Edits to a nanobody directed at a KEOPS Pcc1-like subunit

The target was the Pcc1-like subunit of the KEOPS complex from Ignisphaera aggregans. Its site spanned a helical face, neighbouring strands and nearby loops.

Target sequence: MNVVNTLSNKADLVLNLSGDECNMTEIIYNSIFAEVINPANVGKIITKITLDNCSIKIHVEADTISHLRAFLNSILYLINTSIGIIKIGKEFKQSQTQK

Starting nanobody sequence: QVQLVESGGGLVQAGGSLRLSCAASGFTLSLGDVHWYRQAPGKEREWVAAILRSRSLKHYADSVKGRFTISRDNAKNTVYLQMNSLKPEDTAVYYCNVRADSPSGYIDEYWGQGTQVTVSA

Co-folded model of the target and the binder:
């Protein structure tokens, strides 16, 4: 008999990148994908990540609130870092085109 | 009941190729996101590749890009992992994993029992 899901704590994290920042969405999605779907603590955290237009949704389920919070904090850190790196790259690229 | 059965593992020399299969019963694989994970002795589980239900988007870990290819055969309800240019560091038990939405708003997750891949120098 297969056990489907025994984890009881869940959260959804939604990132909406509107306007000029929408084009960053796929880049951020690709940069965080591996970390989202392979969290620490095997069997204690289950995740899903989806990309829809300018939106990234991360669903997480965890055995404890502490594991849920730790996962969310680590992913938010990664997202923020990724956004910063992309913005630096865009500024460098724009200066190279000499418009 | 859902069952995932991996097959196609074995012993192969470095530079060789293997094709792993993940056959499902009790679940239609095109309705879920299918992942391959691997675990070497004494190491943490490592994600390898994914084929998503949406548009069959494929993702790979950096360590396997260009060498491994994931694919799905809906008629056989089977997902494959073609592994080329194998290295000793690819030695591990390979696990098939499926994640699907449930009516309760939670994720249904299923694992296979694994298949051993051993790559000799």
């Amino acid at each position: 008999m297969n056990v489907v899901n025994t984890l009881s704590n869940k959260a959804d994290l939604v990132l909406n990148l509107s306007g000029d920042e929408c084009n960053m969405t796929e880049i951020i999605y690709n940069s965080i994908f591996a970390e989202v779907i392979n969290p620490a603590n095997v069997g204690k955290i289950i995740t899903k990540i989806t990309l829809d237009n300018c939106s990234i949704k991360i669903h997480v389920e965890a055995d404890t609130i502490s594991h849920l919070r730790a996962f969310l904090n680590s992913i938010l850190y990664l997202i923020n870092t990724s956004i910063g790196i992309i913005k630096i790259g865009k500024e460098f690229k724009q200066s190279q085109t000499q418009k | 009941q859902v069952q995932l059965v991996e097959s196609g593992g074995g012993l192969v020399q470095a530079g060789g190729s293997l094709r792993l299969s993940c056959a499902a019963s009790g679940f239609t694989l095109s309705l879920g996101d299918v992942h391959w994970y691997r675990q070497a002795p004494g190491k943490e589980r490592e994600w390898v590749a994914a084929i998503l239900r949406s548009r069959s988007l494929k993702h790979y870990a950096d360590s396997v890009k260009g060498r491994f290819t994931i694919s799905r055969d809906n008629a056989k309800n089977t997902v494959y992992l073609q592994m080329n240019s194998l290295k000793p560091e690819d030695t591990a038990v390979y696990y098939c994993n499926v994640r699907a939405d449930s009516p309760s708003g939670y994720i249904d997750e299923y694992w296979g029992q694994g298949t051993q891949v051993t790559v000799s120098a």

The target's helical face presented Y29, F33 and I37, and its strands carried I46, T47 and H59 among the charged K10, K48 and E61. Numbering is sequential along each chain and follows no antibody scheme. All structures and outcomes were computed, not measured in an assay. Each round edited the template, meaning the best design so far.

Round 1 made D101->H/E109->D in the binder's CDR3, and the variant ranked far lower than the starting template. D101 had formed a salt bridge with target K48, and E109 had rested against target I46. The edits removed one negative charge and shortened the reach of another, but no reliable pose emerged to show which mattered.

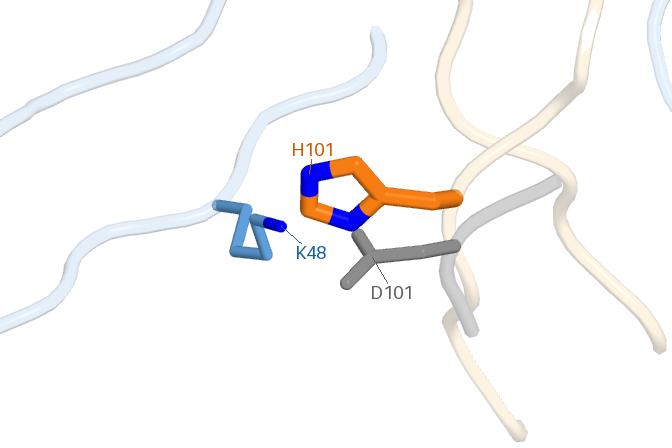
D101->H near target K48, with the variant laid onto the template's pose, the old side chain gray, the new one orange and the target's residues blue. These views use one predicted model apiece and draw its polar contacts as dashes; only those that persist from model to model count as bonds in the text.

In round 2, H59->F/E109->N was predicted to weaken binding greatly. Binder H59, in CDR2, had lain against target Y29 and F33. Phenylalanine kept a ring but lacked the polar nitrogens, while asparagine shortened and neutralized the side chain beside target I46. The variant could not be placed with confidence, and neither edit could be singled out.

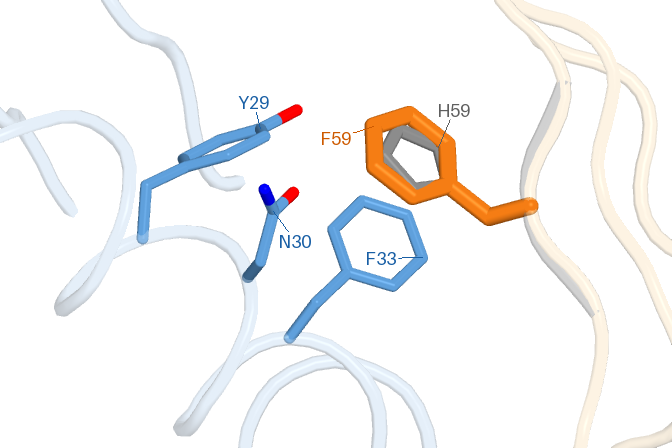
H59->F overlaid on the template's pose, with target Y29, N30 and F33.

Round 3 tried D101->N alone and gave a far poorer predicted binder. Asparagine is about the size of aspartate but cannot form a salt bridge with target K48. Without a dependable pose, it was unclear whether the lost charge or the new polar amide was responsible.

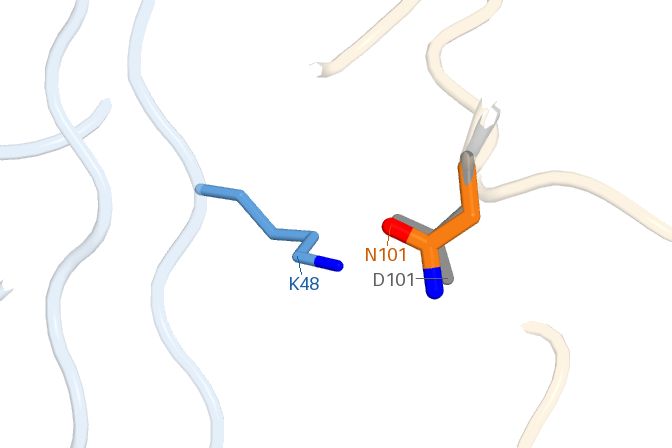
D101->N overlaid on the template's pose, beside target K48.

With K58->T in round 4, the ranking was essentially unchanged. Neither side chain at this CDR2 position made a consistent contact with the target, which probably explained the indifference. The starting design remained the template.

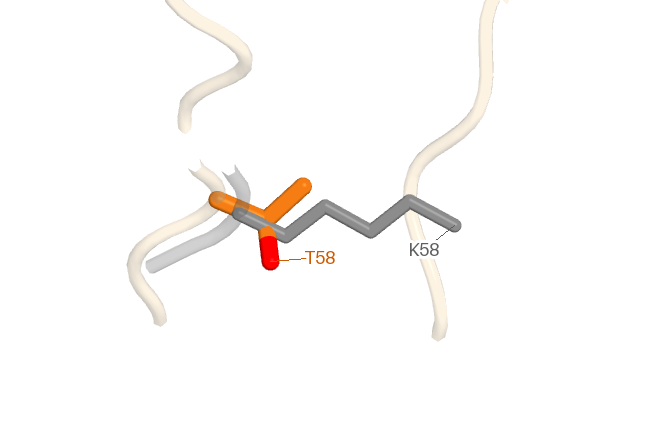
K58->T, with no target residue close enough to be drawn.

Round 5 introduced I107->L in CDR3, which ranked higher and became the template. Like isoleucine, leucine lay against target I46, T47, K48, H59 and E61. Its backbone kept a hydrogen bond to target E61 but lost the one to target N5. An aliphatic side chain plausibly suited the nonpolar parts of these strand residues, although the contacts did not explain leucine's advantage.

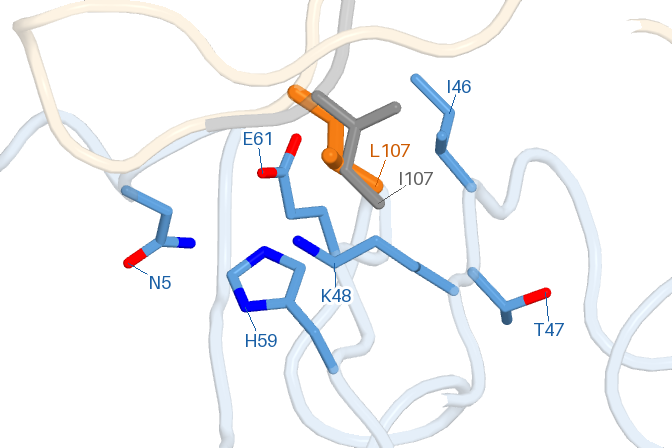
I107->L among target N5, I46, T47, K48, H59 and E61.

The round 6 pair, D33->E/S104->G, ranked lower. In CDR1, the longer glutamate pressed against target K48, which D33 had only grazed. In CDR3, G104 made a backbone hydrogen bond to target K10 where serine had lacked a regular partner, and binder R99 gained contact with target I37. These added contacts left the decline unexplained.

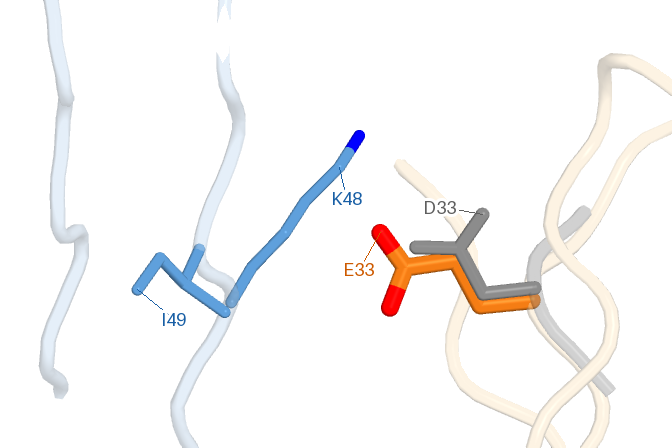
D33->E beside target K48 and I49.

Round 7 combined H59->F/S104->V and produced a much poorer predicted binder. In the template, binder H59 hydrogen-bonded to target Y29 and touched both that ring and target F33, whereas S104 had no lasting contact. No trustworthy pose was obtained. Both variants carrying F59 had now fared badly, suggesting that histidine's polarity mattered, although that edit was never tested alone.

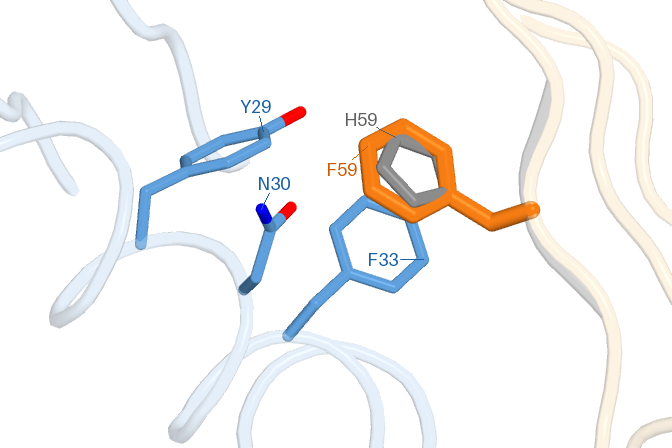
H59->F superimposed on the template's pose, near target Y29, N30 and F33.

In round 8, the CDR2 edits L52->A/R53->A were predicted to strengthen binding, and both were carried forward. L52 had touched target F33, and R53 had held a positive charge near target K48. Neither alanine engaged the target consistently. Elsewhere, binder L57 gained contact with target Y29, and framework Y37 lost its hydrogen bond to the backbone of target I37. Relief of charge repulsion was a plausible cause, but the two edits were not separated.

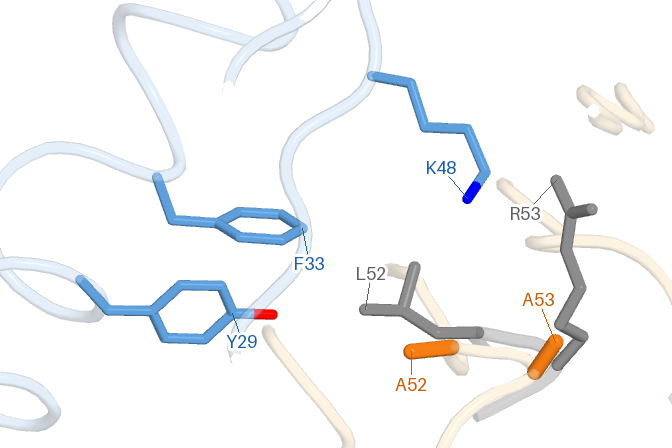
L52->A/R53->A with target Y29, F33 and K48.

Round 9 made Y106->G in CDR3, and the design ranked lower. The tyrosine had lain against target K10 and E61, which glycine scarcely reached. The salt bridge from binder D101 to target K48 also disappeared, as did the backbone hydrogen bond from binder G105 to target K10. Replacing a broad ring with flexible glycine may have loosened the surrounding loop.

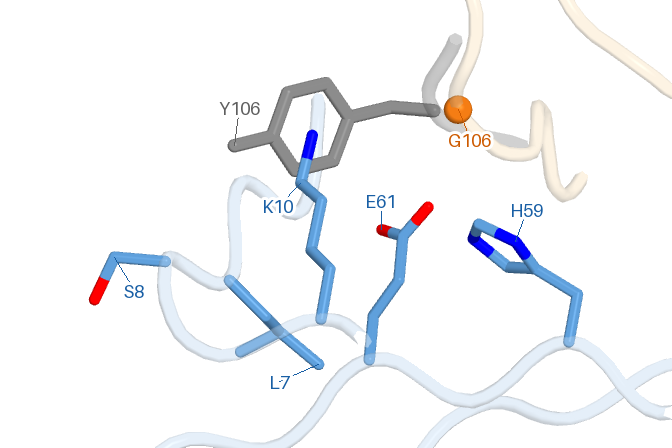
Y106->G with target L7, S8, K10, H59 and E61.

E109->W, in round 10, yielded a poorer predicted binder. Tryptophan leaned on target I46 just as glutamate had, and found no additional partner. The extra hydrophobic bulk apparently offered nothing here, though the contacts gave no clear reason for the loss.

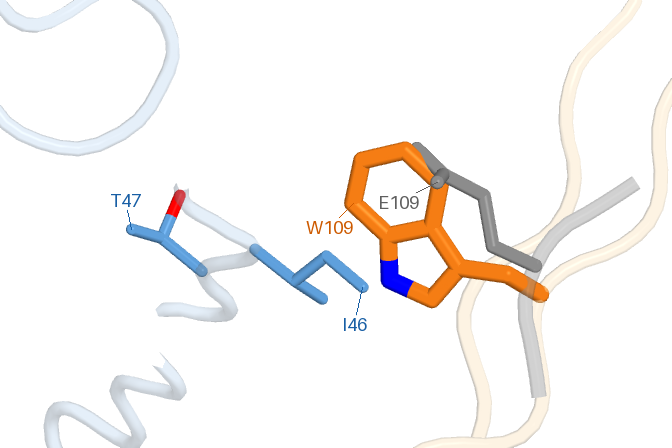
E109->W beside target I46 and T47.

Round 11 paired R99->H/Y106->V in CDR3 and ranked far lower. Histidine preserved arginine's hydrogen bond to the backbone of target T47 and added contact with target I46. Valine only brushed the target surface that tyrosine had covered, and binder G105 again lost its hydrogen bond to target K10. This resembled round 9, but either edit could have contributed.

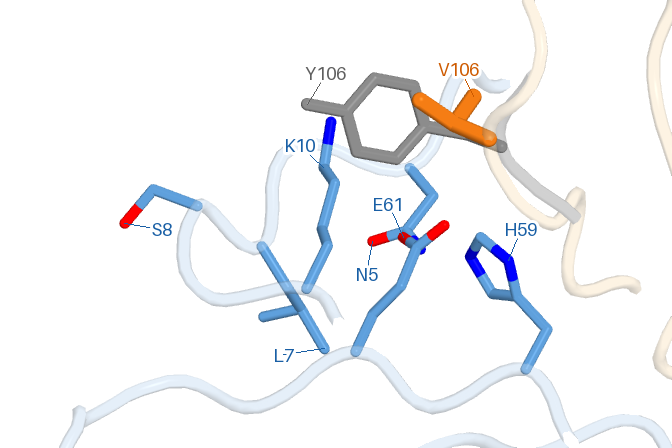
Y106->V with target N5, L7, S8, K10, H59 and E61.

In round 12, R99->N alone was predicted to weaken binding sharply. The hydrogen bond to the backbone of target T47 vanished, asparagine made only glancing contact with target K48, and the nanobody shifted on the target. Arginine's long reach to the target backbone probably helped to hold the orientation.

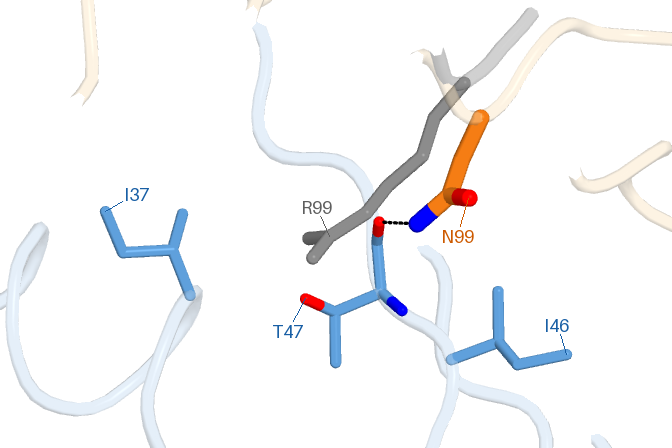
R99->N with target I37, I46 and T47.

Round 13 tested D101->L/L107->Q, which ranked far lower. D101 had both touched target K48 and paired with its charge, while L107 had sat against the target strands. The variant had no credible pose. Placing a polar amide where an aliphatic group had been lodged may have been costly, but this round alone could not distinguish that from the change at binder position 101.

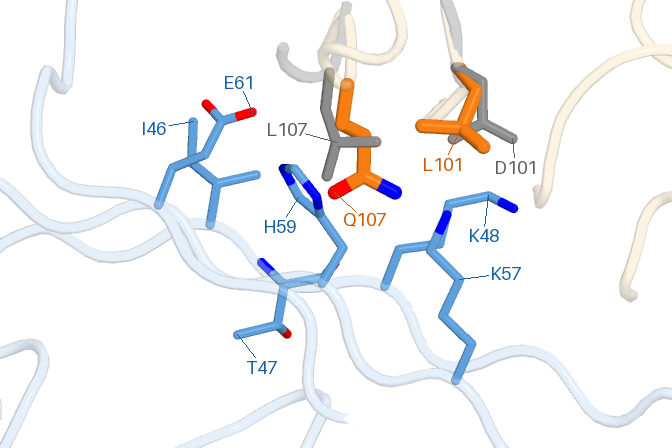
D101->L/L107->Q overlaid on the template's pose, with target I46, T47, K48, K57, H59 and E61.

Round 14 tested D101->L/L107->I, which ranked higher and became the template. L101 gave up the salt bridge and lay against target K48 and H59, plausibly using the hydrocarbon stem of the lysine. The restored I107 kept the contacts of L107. On the helical face, binder H35, L57 and H59 gained contacts with target F33, E26 and N30, respectively. This variant differed from that of round 13 only at position 107, so isoleucine was strongly preferred to glutamine there. A negative charge at position 101 was also dispensable in this background, although leucine's own contribution was not isolated.

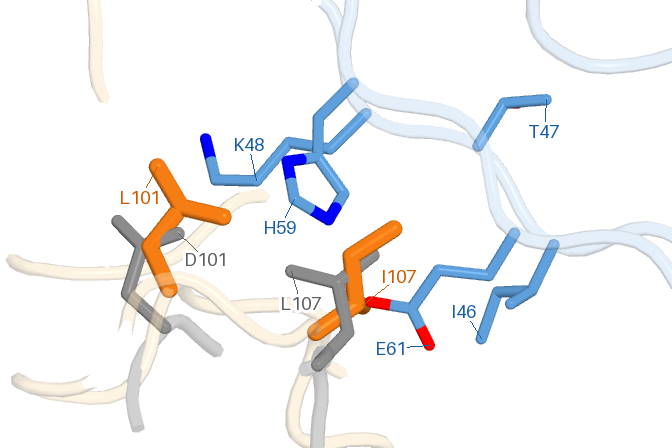
D101->L/L107->I with target I46, T47, K48, H59 and E61.

In round 15, the CDR3 edits R99->K/D108->E gave a poorer predicted binder. Lysine kept the positive charge and touched target I46, but lacked the hydrogen bond to the backbone of target T47. Glutamate lost the faint contact of D108 with target V3. Charge alone therefore seemed insufficient at position 99, though the second edit may have shared in the decline.

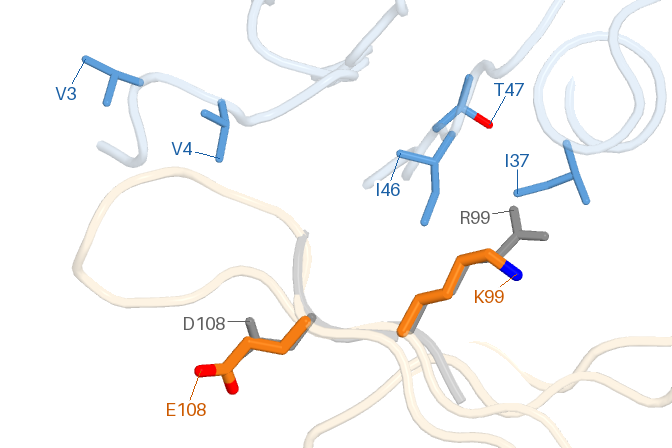
R99->K/D108->E with target V3, V4, I37, I46 and T47.

Round 16 made R99->Q/D108->F, and the variant ranked far lower. Glutamine lost the hydrogen bond to target T47 and merely skimmed target K48, while phenylalanine found no stable partner. Framework W47 lost contact with target A34 and N38, and binder Y106 with target K10. The widespread disruption fitted an anchoring role for R99, without excluding an effect of F108.

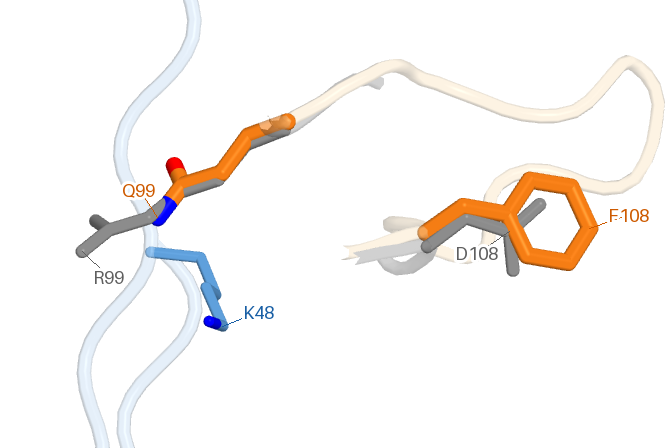
R99->Q/D108->F near target K48, with the template laid onto the variant's pose.

The best design overall came from round 14 and carried L52->A/R53->A/D101->L, position 107 having returned to isoleucine. It ranked far higher than the start, and its interface was predicted with moderate confidence.

Final nanobody sequence: QVQLVESGGGLVQAGGSLRLSCAASGFTLSLGDVHWYRQAPGKEREWVAAIAASRSLKHYADSVKGRFTISRDNAKNTVYLQMNSLKPEDTAVYYCNVRALSPSGYIDEYWGQGTQVTVSA

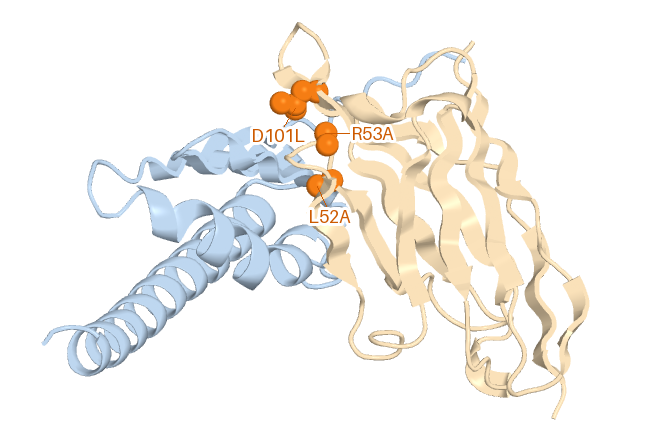
The whole final complex, with the target pale blue, the binder pale orange and the side chains that differ from the start as orange spheres.

Taken together, the predictions favored a binder covering both parts of the site. On the helical face, binder H35, W47, A50 and H59 gathered around target F33, while L57 met target Y29 and R55 formed a salt bridge with target E26. Of these binder residues only H59 was varied, and both designs with phenylalanine there ranked far lower. Small, neutral side chains at binder positions 52 and 53 were favored as a pair. Target K48 was best accommodated by a salt bridge from binder D33 and nonpolar contact from L101, with no arginine at position 53.

Along the target strands, the predictions favored a binder with arginine at 99 to reach the backbone, tyrosine at 106 to cover target K10 and E61, isoleucine or leucine at 107, and glutamate at 109 beside target I46. They argued against replacing R99, shrinking Y106, placing a polar amide at 101 or 107, or enlarging 109 to tryptophan.